# Nanobody mutations against a DUF4274 protein

The target is a DUF4274 domain-containing protein from Erysipelotrichaceae.

Target sequence: MTYEDMQKQIDQYNWDDVFEFVKNLLNEPLCDLALAIKIFYLGDGYGFLINGNSCQNAWNTLMQKLYQDILAGKYKNNHPYEIPLTKVQVYKMKKMNIPPVFYEGYEGD

Starting nanobody, numbered sequentially: QVQLQESGGGLVQAGGSLRLSCAASGSISSLNSIDWDRQAPGKQRELVATIDRNGEIYYADSVKGRFTISRDNAKNTVYLQMNSLKPEDTAVYYCNALYIDRKGRRTNYWGQGTQVTVSS

The predicted pose of the binder on its target:
Amino acid sequence: MTYEDMQKQIDQYNWDDVFEFVKNLLNEPLCDLALAIKIFYLGDGYGFLINGNSCQNAWNTLMQKLYQDILAGKYKNNHPYEIPLTKVQVYKMKKMNIPPVFYEGYEGD
Amino acid sequence: QVQLQESGGGLVQAGGSLRLSCAASGSISSLNSIDWDRQAPGKQRELVATIDRNGEIYYADSVKGRFTISRDNAKNTVYLQMNSLKPEDTAVYYCNALYIDRKGRRTNYWGQGTQVTVSS
């Protein structure tokens, strides 16, 4: 599966579906930080970060695992990416001491 | 596609006031945020004020307490009320709208800018 195929598949994914497909993409050898962050925000990672976790469900389990994997450095900076957040959202995240990996983006080398 | 047009700039004495308007060609209620930025000669463009679609607002420290951003969704217009103006507020002021689609793709719309000049 190519990197472009993975991007196309996550763009077409229905988030009302079961999460096994997303888990499989996140474990693909070519899944980098750009794709992991994209998946995180498509799954409402902003809501996960700001509102905290009060319920245990499949979505929350996925998001907790993805959050921890991103923070632990599982994914590498192989492609540039921008963060799909407003300046208000970024300021709020900084105020809450959210780790910078979730709002700084990557311009490439 | 949204087009933005700034108005209300001009020459004003220090201590004076101006009200800038940013008129949009389409609905502003679907835009994720609308910002006022400014660029003085020889300086980088900087954020002045931002308002999101939930009504949350942030100001740069240099203008806090003097400037007020607001929006009128019925008129598709965002305003910047600038009070207690200082010579260091002299700049071209731009409005910038951010749209983020369902796939997370960012699109920025910029106005052409309006000059604000504050004389001492």

All structures and binding outcomes here are computed rather than measured.

## S to N at position 33, E to Y at position 56

Problem: In the binder, S33 of CDR1 rests against target T86, and E56 of CDR2 forms a salt bridge with target K92. What do an amide and an aromatic ring do here?

Solution: Predicted affinity falls sharply from the starting design, and the mutant cannot be placed reliably. Crowding at 33 or the missing charge at 56 could be responsible.

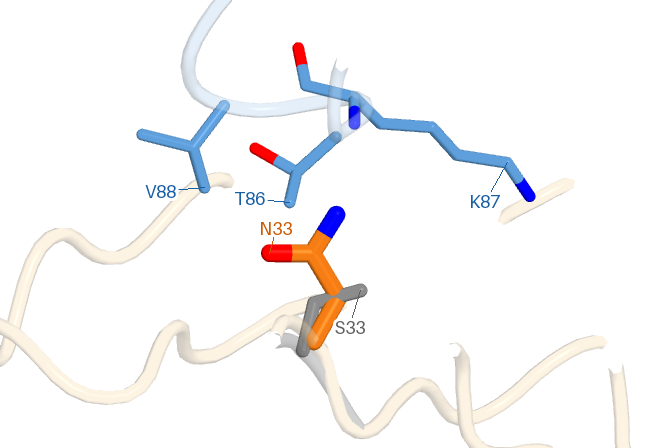
S to N at position 33 near target T86, K87 and V88, overlaid on the earlier pose, with the old side chain gray, the new orange and target residues blue. Throughout, dashed lines are the polar contacts of just the one model drawn; the text follows the consensus of the predictions, so the two can differ.

## S to D at position 33

Problem: Can an acid replace the binder's serine beside target T86?

Solution: Predicted affinity falls steeply, leaving the binding mode uncertain. Aspartate may be too large or too costly to strip of water.

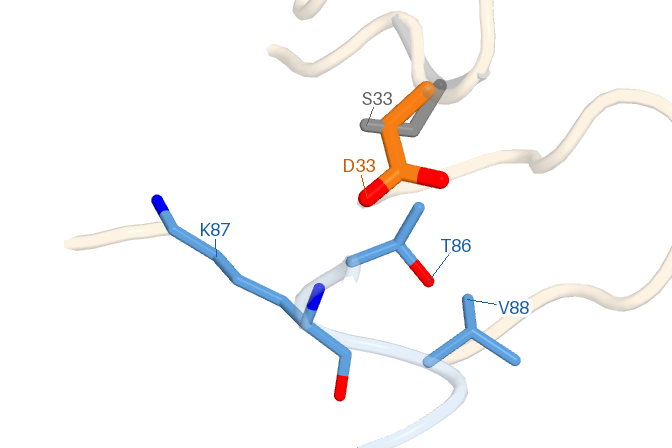
S to D at position 33, overlaid on the earlier pose near target T86, K87 and V88.

## N to Q at position 32, I to P at position 100

Problem: Binder N32 in CDR1 grazes target T86, while I100 in CDR3 lies against target P84 and L85. What follows from changing both?

Solution: Predicted affinity falls a long way, and no dependable complex emerges. Proline could distort CDR3, though the longer glutamine may also contribute.

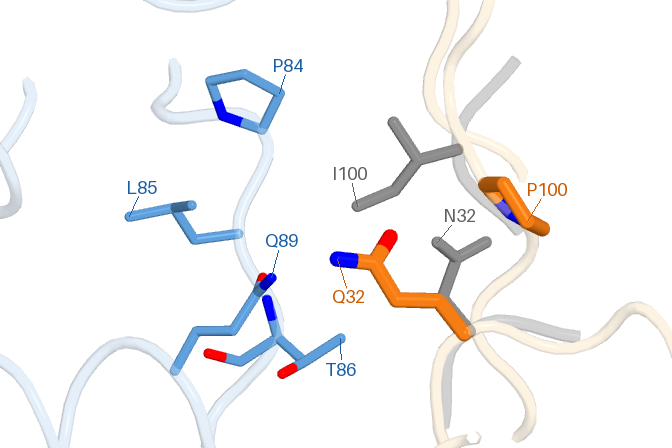
I to P at position 100 and N to Q at position 32, overlaid on the earlier pose near target P84, L85, T86 and Q89.

## S to T at position 33

Problem: Threonine keeps the hydroxyl of binder S33 and adds a methyl group. How does that suit the contact with target T86?

Solution: Predicted affinity again falls sharply, with the pose unresolved. Even this modest addition is unfavorable, suggesting little spare room.

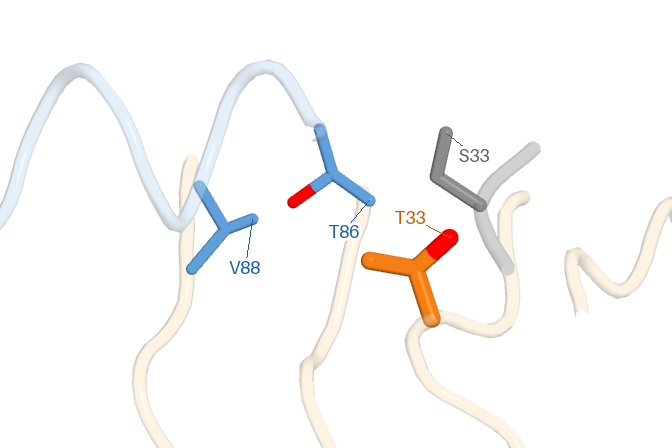
T replacing S at position 33, with target T86 and V88.

## L to V at position 98, G to E at position 104

Problem: In CDR3, L98 contacts target T86 and G104 brushes target P84. What happens when the first shrinks and the second becomes an acid?

Solution: Predicted affinity falls, and the mutant's placement is doubtful. Valine may not reach T86, or glutamate may sit poorly by the nonpolar proline.

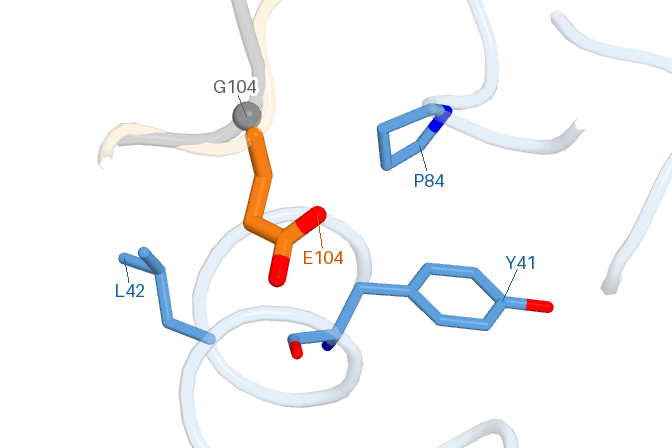
G to E at position 104, with target Y41, L42 and P84.

## G to N at position 104

Problem: Binder G104 has only a faint contact with target P84. What does a small, neutral side chain do?

Solution: Predicted affinity rises, making this mutant the best design so far. N104 settles against P84, probably filling space that glycine leaves empty.

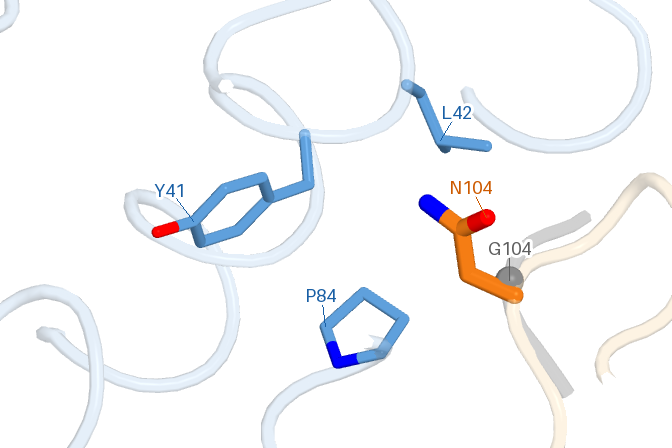
G to N at position 104 beside target Y41, L42 and P84.

## S to D at position 33, with N104 present

Problem: Binder S33 sits beside target T86. How does aspartate fare now that CDR3 carries N104?

Solution: Predicted affinity falls relative to the best design so far. D33 keeps the T86 contact and hydrogen-bonds to the backbone of target K87, but that bond may not repay the cost of fitting a larger, charged group.

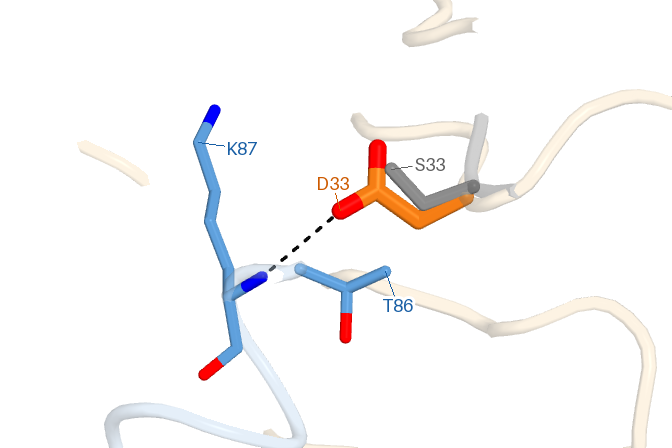
D replacing S at position 33, with target T86 and K87.

## K to L at position 103, R to V at position 106

Problem: In CDR3, K103 touches target D11. R106 forms a salt bridge with target E82 and hydrogen-bonds to the backbone of target I83 and L85. What if both become hydrophobic?

Solution: Predicted affinity rises, and both mutations carry forward with N104. L103 still touches D11, while V106 gives up the polar bonds and nestles against E82 and P84. Binder N104 also gains a hydrogen bond to the backbone of target Y41. The loop may seat more snugly, but neither mutation can be credited alone.

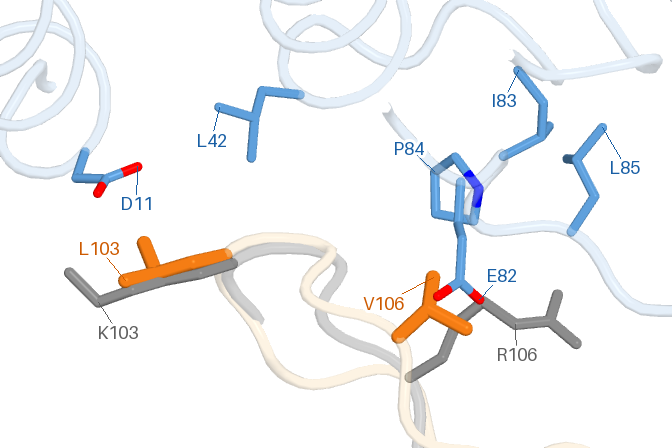
R to V at position 106 and K to L at position 103, with target D11, L42, E82, I83, P84 and L85.

## E to W at position 56

Problem: Binder E56 touches target V88 and pairs with target K92. Can a large indole ring stand in?

Solution: A large fall in predicted affinity follows, without a trustworthy pose. As with tyrosine earlier, the likely costs are lost charge pairing and added bulk.

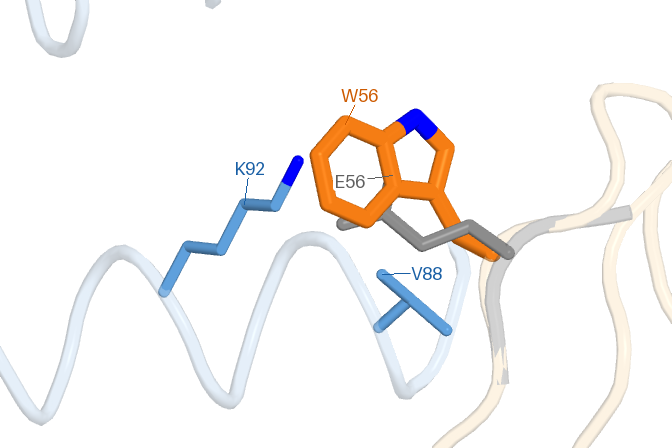
E to W at position 56, overlaid on the earlier pose near target V88 and K92.

## N to G at position 104

Problem: Binder N104 contacts target L42 and P84 and hydrogen-bonds to the target's Y41 backbone. What does restoring glycine do?

Solution: Predicted affinity falls sharply. G104 loses the hydrogen bond and only skims L42 and P84, supporting a direct role for the asparagine side chain.

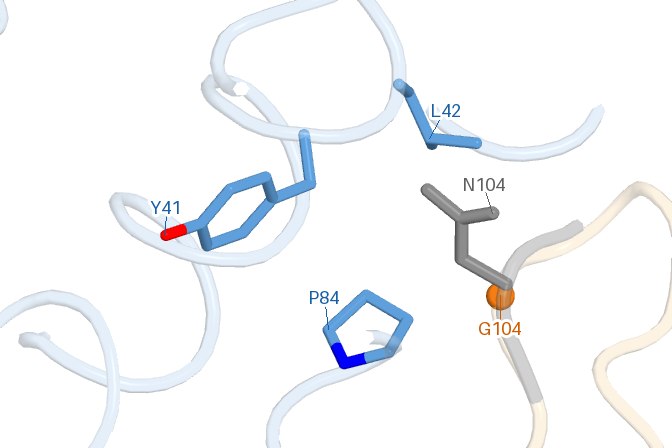
N to G at position 104, with target Y41, L42 and P84.

## L to Y at position 103

Problem: Binder L103 leans against target D11. How does a ring bearing a hydroxyl compare?

Solution: Predicted affinity falls heavily, and the complex is poorly defined. The rigid ring may not fit where leucine does.

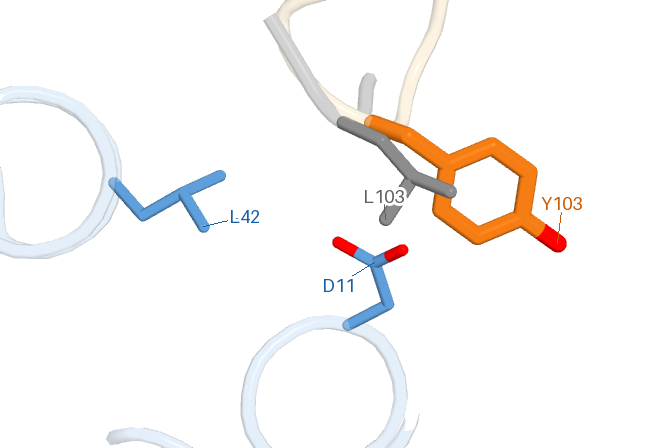
L to Y at position 103, overlaid on the earlier pose near target D11 and L42.

## R to K at position 102

Problem: R102 in CDR3 makes only glancing contact with target L42. Is another positive side chain equivalent?

Solution: Predicted affinity falls sharply, and no reliable pose is found. So faint a contact does not explain the loss.

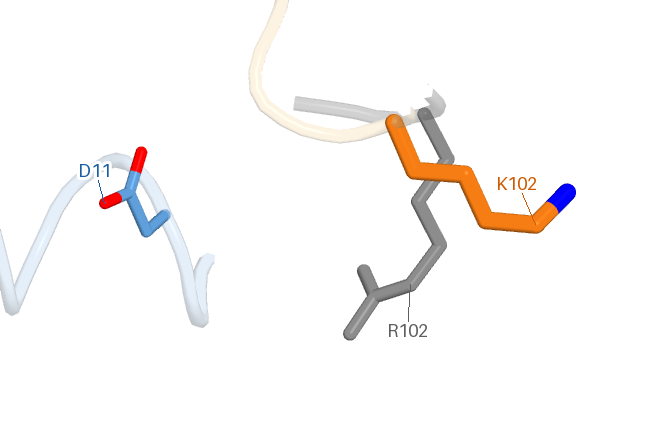
R to K at position 102, overlaid on the earlier pose with target D11.

## N to R at position 104

Problem: Binder N104 lies among target Y41, L42 and P84. What does a long, positive side chain do there?

Solution: The fall in predicted affinity is large, and the mutant's position is uncertain. Arginine probably overfills a spot that suits a compact amide.

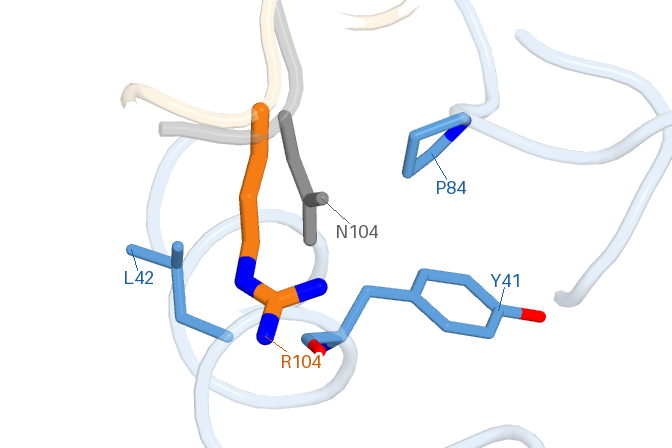
N to R at position 104, overlaid on the earlier pose near target Y41, L42 and P84.

## D to N at position 52

Problem: D52 in CDR2 lightly touches target V88. What happens if it keeps its shape but loses its charge?

Solution: Predicted affinity falls. Yet N52 contacts target T86 and V88 and hydrogen-bonds to T86, so the contacts do not account for the result. The negative charge may matter near this lysine-rich target helix.

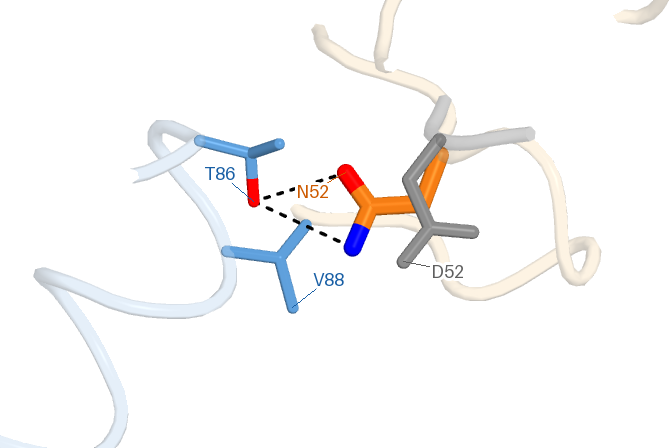
D to N at position 52, with target T86 and V88.

## D to L at position 35, I to T at position 100

Problem: D35 in CDR1 forms a salt bridge with target K87, and binder I100 covers target P84 and L85. What if the acid turns hydrophobic and the isoleucine polar?

Solution: Predicted affinity falls steeply, with no credible placement. Leucine cannot pair with the lysine and threonine offers less nonpolar surface, so either mutation could be the cause.

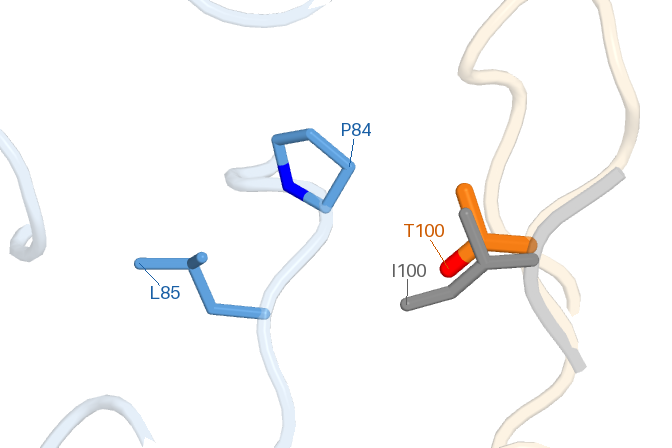
I to T at position 100, overlaid on the earlier pose near target P84 and L85.

## D to A at position 52

Problem: Binder D52 sits just within reach of target V88. How does a small, nonpolar residue fare?

Solution: Predicted affinity falls sharply, further than with asparagine, and the pose is unclear. Both the charge and the polar shape of aspartate seem to count.

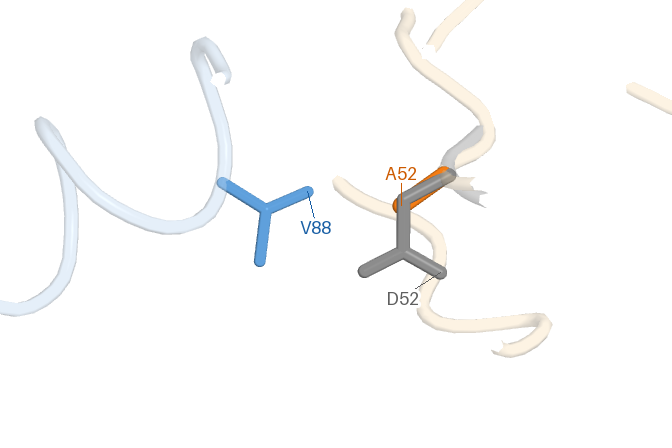
D to A at position 52, overlaid on the earlier pose near target V88.

## R to Y at position 105

Problem: R105 in CDR3 has no lasting contact with the target. What does tyrosine do in its place?

Solution: Predicted affinity rises, and this mutant becomes the best design so far. Y105 lies against target D11 and hydrogen-bonds to both D11 and target K38. A hydroxyl can donate and accept hydrogen bonds, which likely suits this acid and base.

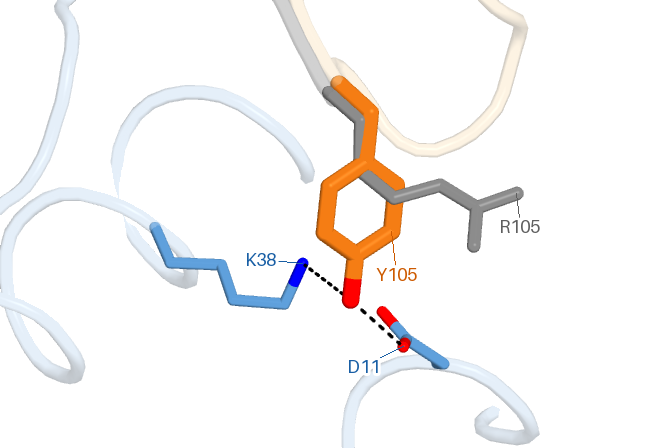
R to Y at position 105, with target D11 and K38.

## Y to N at position 58

Problem: Y58 in CDR2 rests against target V88 and Y91. Can a smaller polar residue serve?

Solution: Predicted affinity falls far below that of the best design so far, and the binding mode is unsettled. Asparagine probably cannot cover this hydrophobic patch as a ring does.

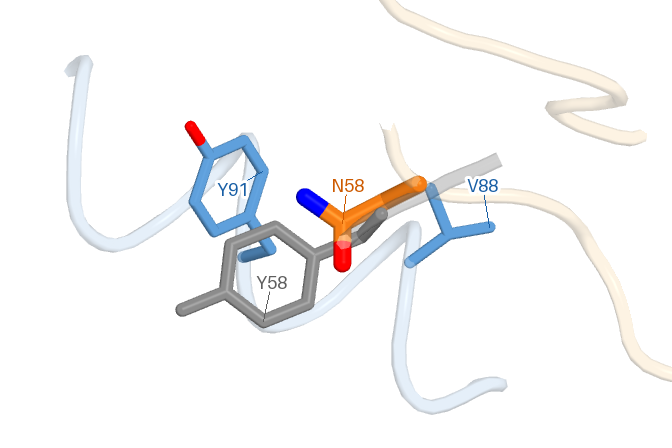
Y to N at position 58, overlaid on the earlier pose near target V88 and Y91.

## Y to F at position 58, L to G at position 103

Problem: Binder Y58 contacts target V88 and Y91, and binder L103 contacts target D11. What follows from removing the hydroxyl of one and the side chain of the other?

Solution: Predicted affinity falls. F58 keeps Y91 but loses V88, while G103 trades the D11 contact for a hydrogen bond from its backbone to target K38. Reduced packing at either site could explain the loss.

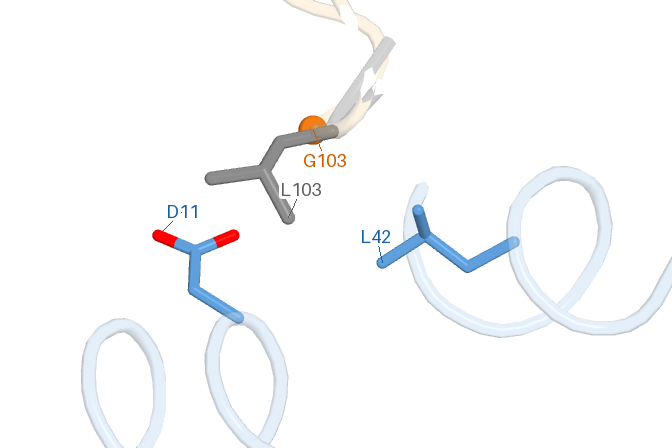
L to G at position 103, with target D11 and L42.

## The final design

The best design overall carries four CDR3 mutations: K to L at position 103, G to N at position 104, R to Y at position 105 and R to V at position 106. Its predicted affinity is far above the starting design's, and its interface is modelled with confidence.

Final sequence: QVQLQESGGGLVQAGGSLRLSCAASGSISSLNSIDWDRQAPGKQRELVATIDRNGEIYYADSVKGRFTISRDNAKNTVYLQMNSLKPEDTAVYYCNALYIDRLNYVTNYWGQGTQVTVSS

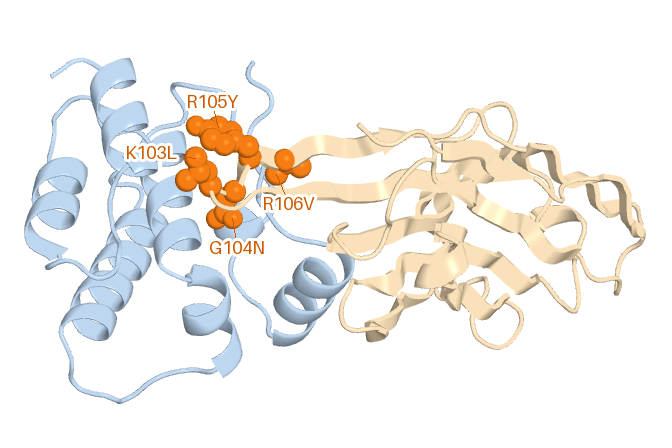
The final complex, with the target pale blue, the binder pale orange and side chains that differ from the start as orange spheres.

## What this target wants from a binder

Along the target's helix from K87 to K92, the predictions favor acids facing the lysines: binder D35 for K87 and E56 for K92. Binder L47 also contacts K87, Y58 spreads its ring over V88 and Y91, and aspartate is preferred at binder position 52, beside V88.

Along the target loop from E82 to T86, the favored design uses small or aliphatic side chains: S33 and L98 at T86, I100 at P84 and L85, and V106 at E82 and P84. The evidence for positions 35, 98, 100 and 106 comes only from paired mutations.

Nearby, the predictions favor neutral binder residues: compact N104 between target L42 and P84, L103 against target D11, and Y105 linking target D11 and K38.

They disfavor enlarging binder S33, placing an aromatic ring at 56 or 103, neutralizing D52, removing the ring at 58, using glycine or arginine at 104, and swapping R102 for lysine. An added hydrogen bond is no guarantee: D33 and N52 each make one, yet predicted affinity falls.